Our target is a bacterial DUF433 domain-containing protein, with this sequence: MSTDKTKAKSWVQTSAGVCGGEPCIRNTRHTVSGLVEWKKLGLSDDRILEHHPDLTLADLEVAWAYYASHREDIERALQDLEDI

We start from a 93-residue minibinder: SPLERGKRVIRRGMRREYRKLKRVVRKILGNNKNALADLEFEAKDFMLKALVLVEQAHEKGKLSAAEVAKILKRAQRMLVASAKRIIRDALNQ

Structure prediction before any mutation:
């Protein structure tokens, strides 16, 4: 697997009018913020992969890496969810 | 079984919430295909993840009606938040 930033960028996509404009994994509708929220609620990586055949371990690793490098943006999105 | 009862509670609650939110999205945005597809995907996704959390709690010996209710409430709130974000994004187009 390449450590190139270009690969990580192409794996997380943001498109207006899709996923509410949130960063999503590849061409799926799994948002990074959503995956982070479920992980904070205690959902394990293995269980996510078991029940989501459209996701791979590499996808989750990219999501966690994206969260680590964009923590403030992701936490802001999660805070907006909390303000309901 | 407690596990199967918990799963039924999750499915019922999430389907009910999805139907309510689908009507709201249609009322505000009409037949906006991307918004409706995003909502449907997240509703299915959140229901599945909530069911997995129920299974995890059961495996750890921690499943109770209270735990199921907590999981459902949180999943429903996340779906409501998603619907609001979807609507906001579409109105800003």
């Amino acid at each position: 697997m390449s450590t190139d930033k270009t690969k990580a960028k192409s794996w997380v996509q943001t498109s207006a009018g899709v996923c509410g404009g949130e960063p999503c994994i590849r061409n799926t509708r799994h948002t990074v913020s959503g995956l982070v929220e479920w992980k904070k609620l205690g959902l394990s990586d293995d269980r996510i992969l078991e029940h989501h055949p459209d996701l791979t371990l590499a996808d989750l690793e990219v999501a966690w890496a994206y969260y680590a490098s964009h923590r403030e943006d992701i936490e802001r999105a999660l805070q907006d969810l909390e303000d309901i | 079984s407690p596990l199967e009862r918990g799963k039924r509670v999750i499915r019922r609650g999430m389907r009910r919430e999805y139907r309510k939110l689908k009507r709201v999205v249609r009322k505000i945005l009409g037949n906006n295909k991307n918004a409706l597809a995003d909502l449907e995907f997240e509703a299915k996704d959140f229901m599945l993840k909530a069911l997995v959390l129920v299974e995890q709690a059961h495996e750890k010996g921690k499943l109770s009606a209270a735990e199921v209710a907590k999981i459902l409430k949180r999943a429903q709130r996340m779906l409501v938040a998603s619907a609001k974000r979807i609507i906001r994004d579409a109105l800003n187009q």

The site on the target combines helical residues, including Glu37, Trp38, Leu41, Leu81 and Glu82, with loops carrying Ala16 to Glu22, Arg29 and His30. The binder meets it with its second and third helices. Every structure and outcome here is a computed prediction, and none is a laboratory measurement. We compare each candidate with its parent, the best design so far.

## Candidate 1

We begin with Asn34Met, in the binder's second helix, and the modelled interface improves greatly. Asparagine only grazes target Gly17, whereas methionine packs against Val18, a plausible partner for a flexible, nonpolar side chain. Further along, binder Asp45 switches its hydrogen bond from target His52 to Trp38, and binder Lys49 bonds to the backbone of target Gly34, so the benefit may not be purely local. This becomes the parent.

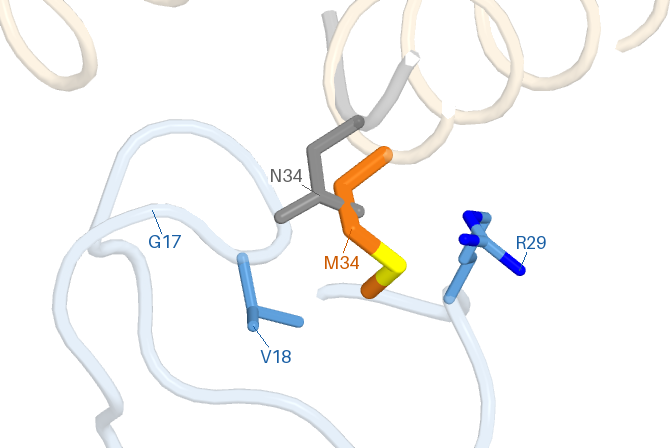
Asn34Met near target Gly17, Val18 and Arg29, with the old side chain in gray, the new in orange and target residues in blue. In every panel, a dashed line is a polar contact in that particular model; the discussion ignores those that don't recur across predictions.

## Candidate 2

Lys84Arg, in the third helix, leaves the modelled interface about the same. Both side chains are positive, and both merely brush the target's Ile84. The parent stays.

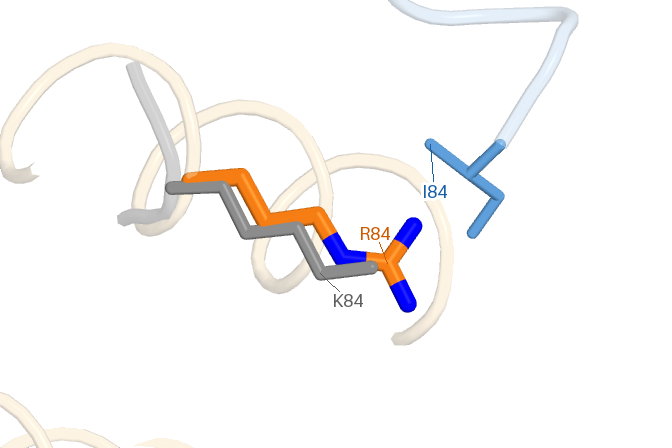
Lys84Arg beside target Ile84.

## Candidate 3

With Met78Arg, also in the third helix, the modelled interface improves. Methionine packs on target Leu81. Arginine keeps that contact and adds salt bridges to target Glu37 and Glu82, while binder Phe46 also settles against Leu81. A long side chain with a positive tip seems well suited to a leucine flanked by acids. We carry Arg78 forward.

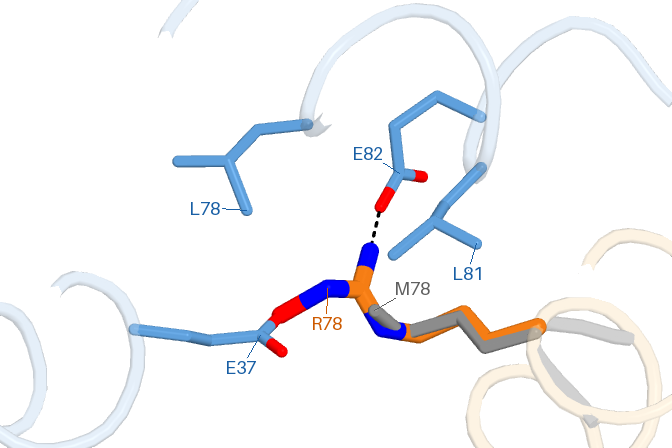
Met78Arg with target Glu37, Leu81 and Glu82.

## Candidate 4

Leu48Arg, in the second helix, makes no real difference to the modelled interface. Either residue lies against target Trp38, and the added charge finds no salt bridge. We keep leucine.

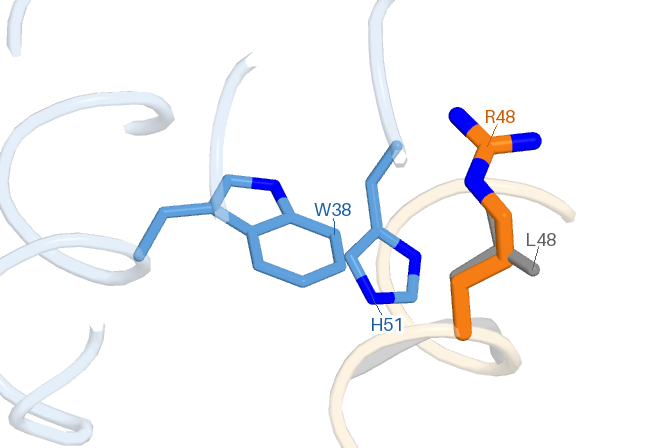
Leu48Arg near target Trp38 and His51.

## Candidate 5

At the binder's C-terminus we try Gln93Val, and the modelled interface holds steady. Glutamine's packing on target Ala16 disappears, and valine finds no lasting partner, suggesting that this contact matters little. The parent is unchanged.

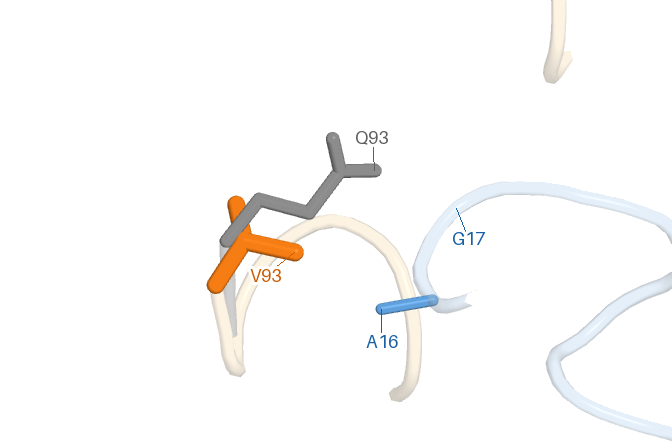
Gln93Val near target Ala16 and Gly17.

## Candidate 6

Met34Asn, Arg77Lys, Arg78Met and Asp89Ser come together, and the modelled interface deteriorates. The binder shifts, and position 34 lets go of target Val18. Met78 packs against target Gly34, Glu37, Trp38 and Leu81, but cannot form arginine's salt bridges. Lys77 gains a hydrogen bond to the backbone of target Glu82, and position 89 moves its backbone partner from target Gly17 to Ala16. Undoing both earlier gains is a likely cause, though we cannot apportion the loss. We keep the parent.

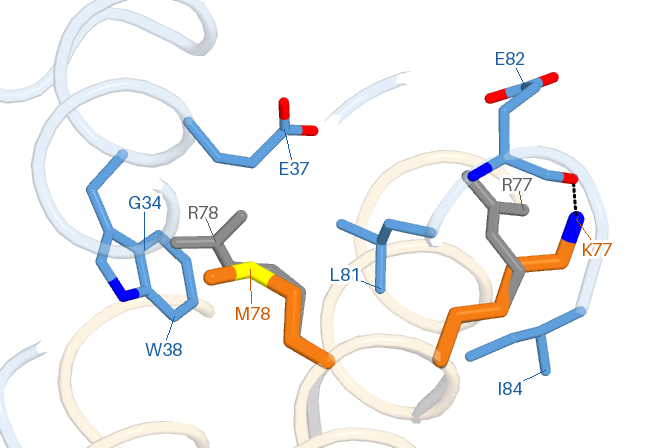
Arg78Met and Arg77Lys near target Glu37, Trp38, Leu81, Glu82 and Ile84, with the old binder overlaid on the new pose.

## Candidate 7

Under Asp38Ala, Phe41Tyr, Leu48Val and Arg74Phe, the modelled interface deteriorates sharply, and the pose moves. Binder Asp38 has a salt bridge to target Arg29 and a hydrogen bond to the Cys19 backbone; alanine offers only packing on Arg29. Phe74 likewise trades a salt bridge with target Glu82 for packing on Glu37, Trp38 and Leu41. Binder Tyr41 hydrogen-bonds to target His30, and Val48 leaves target Trp38 for His51. The new contacts apparently fail to repay the lost charge pairing, but no change is tested alone. We discard the set.

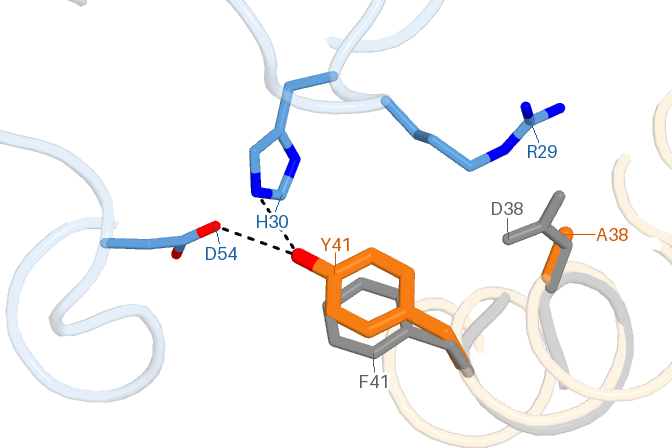
Asp38Ala and Phe41Tyr near target Arg29 and His30, with the old binder overlaid on the new pose.

## Candidate 8

Next come Asp45Trp, Arg78Ser, Arg85Thr and Ile86Tyr, and the modelled interface deteriorates severely. The prediction cannot place the binder reliably, so we can read only what the parent has. Its Asp45 bonds to target Trp38, Arg78 pairs with Glu37 and Glu82, Arg85 pairs with Glu22, and Ile86 skims Gly20. Removing so many charged partners while adding bulky rings plausibly explains the result. The parent stands.

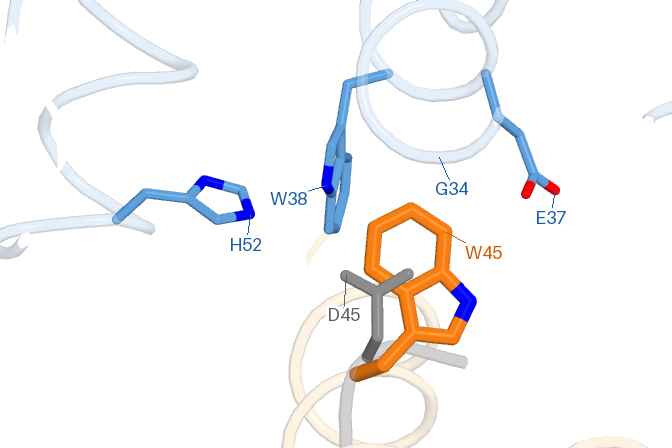
Asp45Trp near target Gly34, Glu37, Trp38 and His52.

## Candidate 9

After Val80Ile, in the third helix, the modelled interface is essentially unchanged. Neither residue touches the target consistently, so the extra methyl group has little to offer. Valine stays.

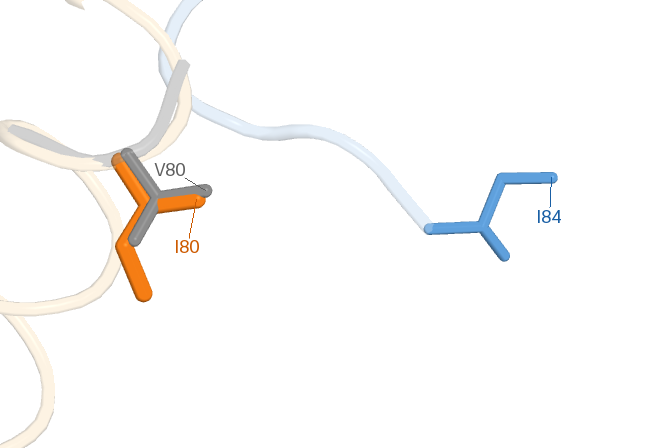
Val80Ile near target Ile84.

## Candidate 10

Combining Asp38Glu, Leu53Phe, Val80Leu and Ser82Glu makes the modelled interface deteriorate greatly. Binder Glu38 loses aspartate's bonds to target Cys19 and Arg29. Phe53 still packs on target Leu41, Leu80 has no stable contact, and the binder's new Glu82, like serine, hardly reaches target Leu81. Binder Arg78 also loses its salt bridge to the target's Glu82, perhaps disturbed by the added acid nearby. None of this is kept.

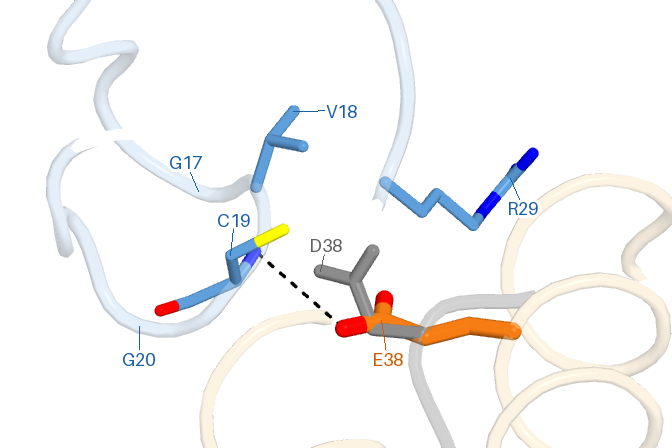
Asp38Glu beside target Gly17 to Gly20 and Arg29.

## Candidate 11

Now we take Asp38Glu alone, and the modelled interface deteriorates, though less steeply. The charge is the same, yet the bonds to target Cys19 and Arg29 fade to glancing contact, and binder Arg85 loses target Glu22. This pocket seems to need aspartate's shorter reach. The milder loss suggests that the other changes in candidate 10 add some harm. We retain Asp38.

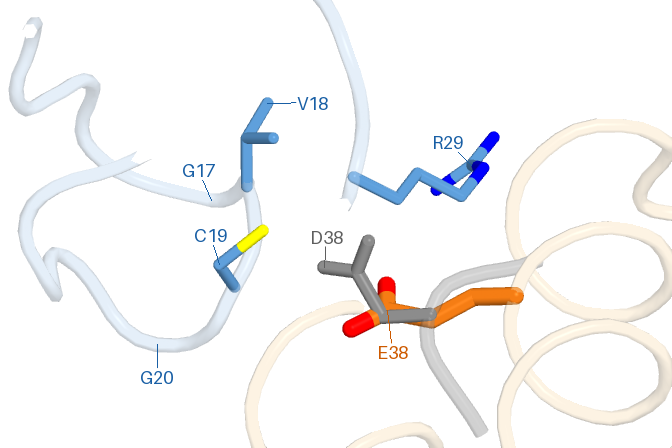
Asp38Glu on its own, with target Gly17, Cys19 and Arg29.

## Candidate 12

Asp89Ser, late in the third helix, leaves the modelled interface much as it is. Serine still packs on target Gly20 but gives up the hydrogen bond to the Gly17 backbone, which therefore looks dispensable. The parent remains.

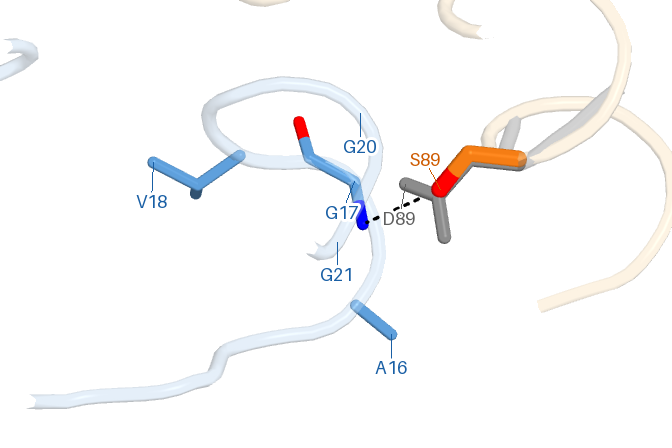
Asp89Ser beside target Ala16, Gly17, Gly20 and Gly21.

## Candidate 13

With Arg8Glu, Met34Asn, Ser82Met and Lys84Arg together, the modelled interface improves. Binder Met82 packs on target Leu81, which serine scarcely touches, although binder Phe46 loses its contact there. Position 8, in the first helix, stays clear of the target, and Arg84 just brushes target Ile84. Asn34 gives up methionine's packing on target Val18, so that contact is not essential in this setting. The nonpolar reach of Met82 is an attractive explanation, but it is not isolated. The whole set goes into the new parent.

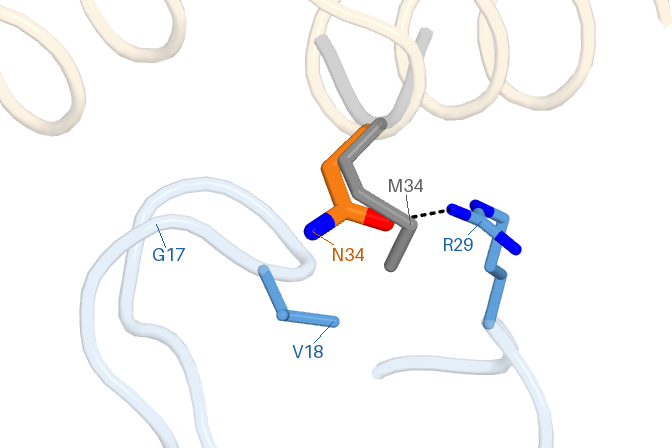
Met34Asn near target Gly17, Val18 and Arg29.

## Candidate 14

Reversing one of those changes, Arg84Lys, has no appreciable effect on the modelled interface. Both residues only skim target Ile84, so arginine here is unlikely to explain the preceding gain. The parent keeps Arg84.

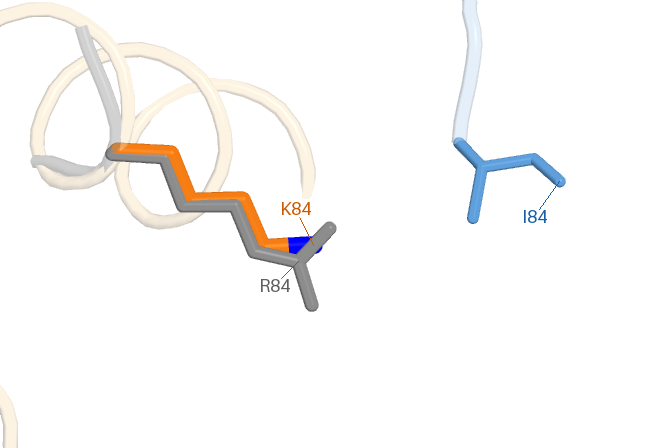
Arg84Lys beside target Ile84.

## Candidate 15

For Asp45Lys, in the second helix, the modelled interface deteriorates dramatically. Aspartate accepts a hydrogen bond from target Trp38; lysine's side chain cannot, and makes only faint contact. Binder Asp38 and Lys49 also lose their bonds to the backbone of target Cys19 and Gly34. We can infer that a short acceptor here helps seat the whole helix. Asp45 stays.

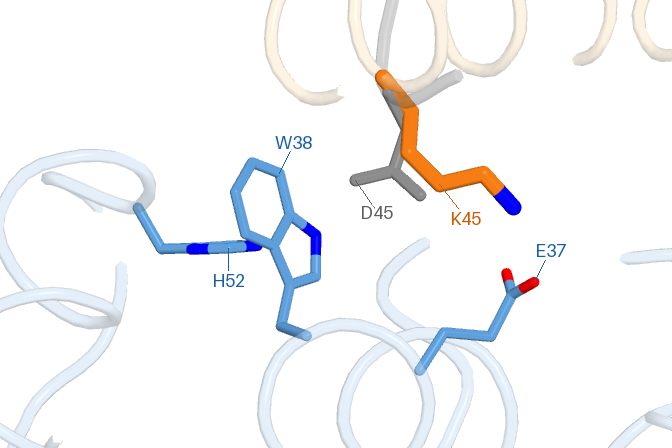
Asp45Lys near target Glu37, Trp38 and His52.

## Candidate 16

Ala37Glu, Phe41Val, Glu42Gln and Arg84Lys leave the modelled interface about level. Binder Glu37 gains a salt bridge to target Arg29, while Val41 keeps phenylalanine's packing on Arg29 but loses His30. Gln42 remains marginal near target Thr31, and Lys84 has no steady partner. Gains and losses may cancel, and we keep the parent.

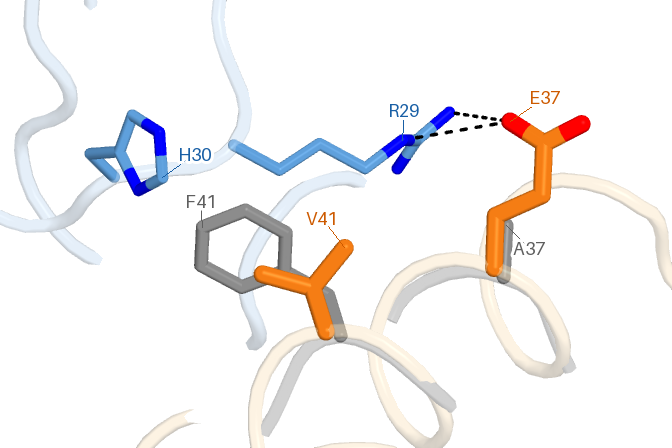
Phe41Val and Ala37Glu with target Arg29 and His30.

## What the predictions favor

The best design is candidate 13, which differs from the start by Arg8Glu, Met78Arg, Ser82Met and Lys84Arg. Its modelled interface is greatly improved and confidently predicted.

Its sequence is: SPLERGKEVIRRGMRREYRKLKRVVRKILGNNKNALADLEFEAKDFMLKALVLVEQAHEKGKLSAAEVAKILKRAQRRLVAMARRIIRDALNQ

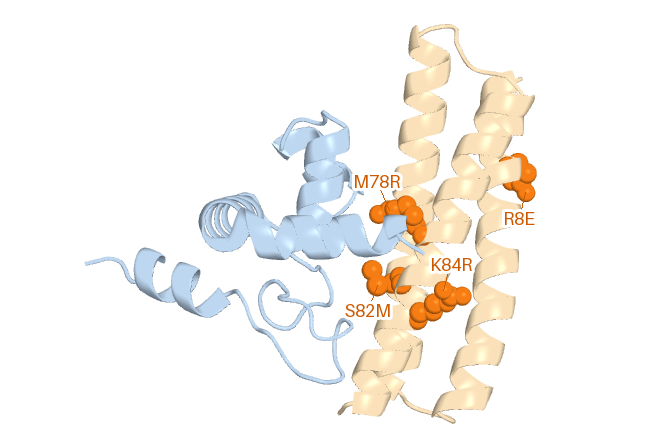
The final complex, with the target in pale blue, the binder in pale orange and side chains that differ from the start as orange spheres.

On the binder's second helix, the predictions favor short acids: Asp38 for target Arg29 and the Cys19 backbone, and Asp45 for target Trp38. Around them, binder Phe41 covers target Arg29 and His30, while Leu48, Val52 and Leu53 pack over target Trp38 and Leu41, and Lys49 pairs with target Glu37.

On the third helix, they favor long, positive side chains facing the target's acids: Arg78 for Glu37 and Glu82, supported by Arg74 and Arg77 at Glu82 and Arg85 at Glu22. Binder Ala81 and Met82 supply nonpolar contact with target Leu81. Methionine at binder position 34 helps early on, but the best design does without it, and positions 48, 80, 84, 89 and 93 tolerate the substitutions tried.

The predictions argue against lengthening binder Asp38, reversing the charge of Asp45, or giving up several salt bridges at once, even in exchange for more packing.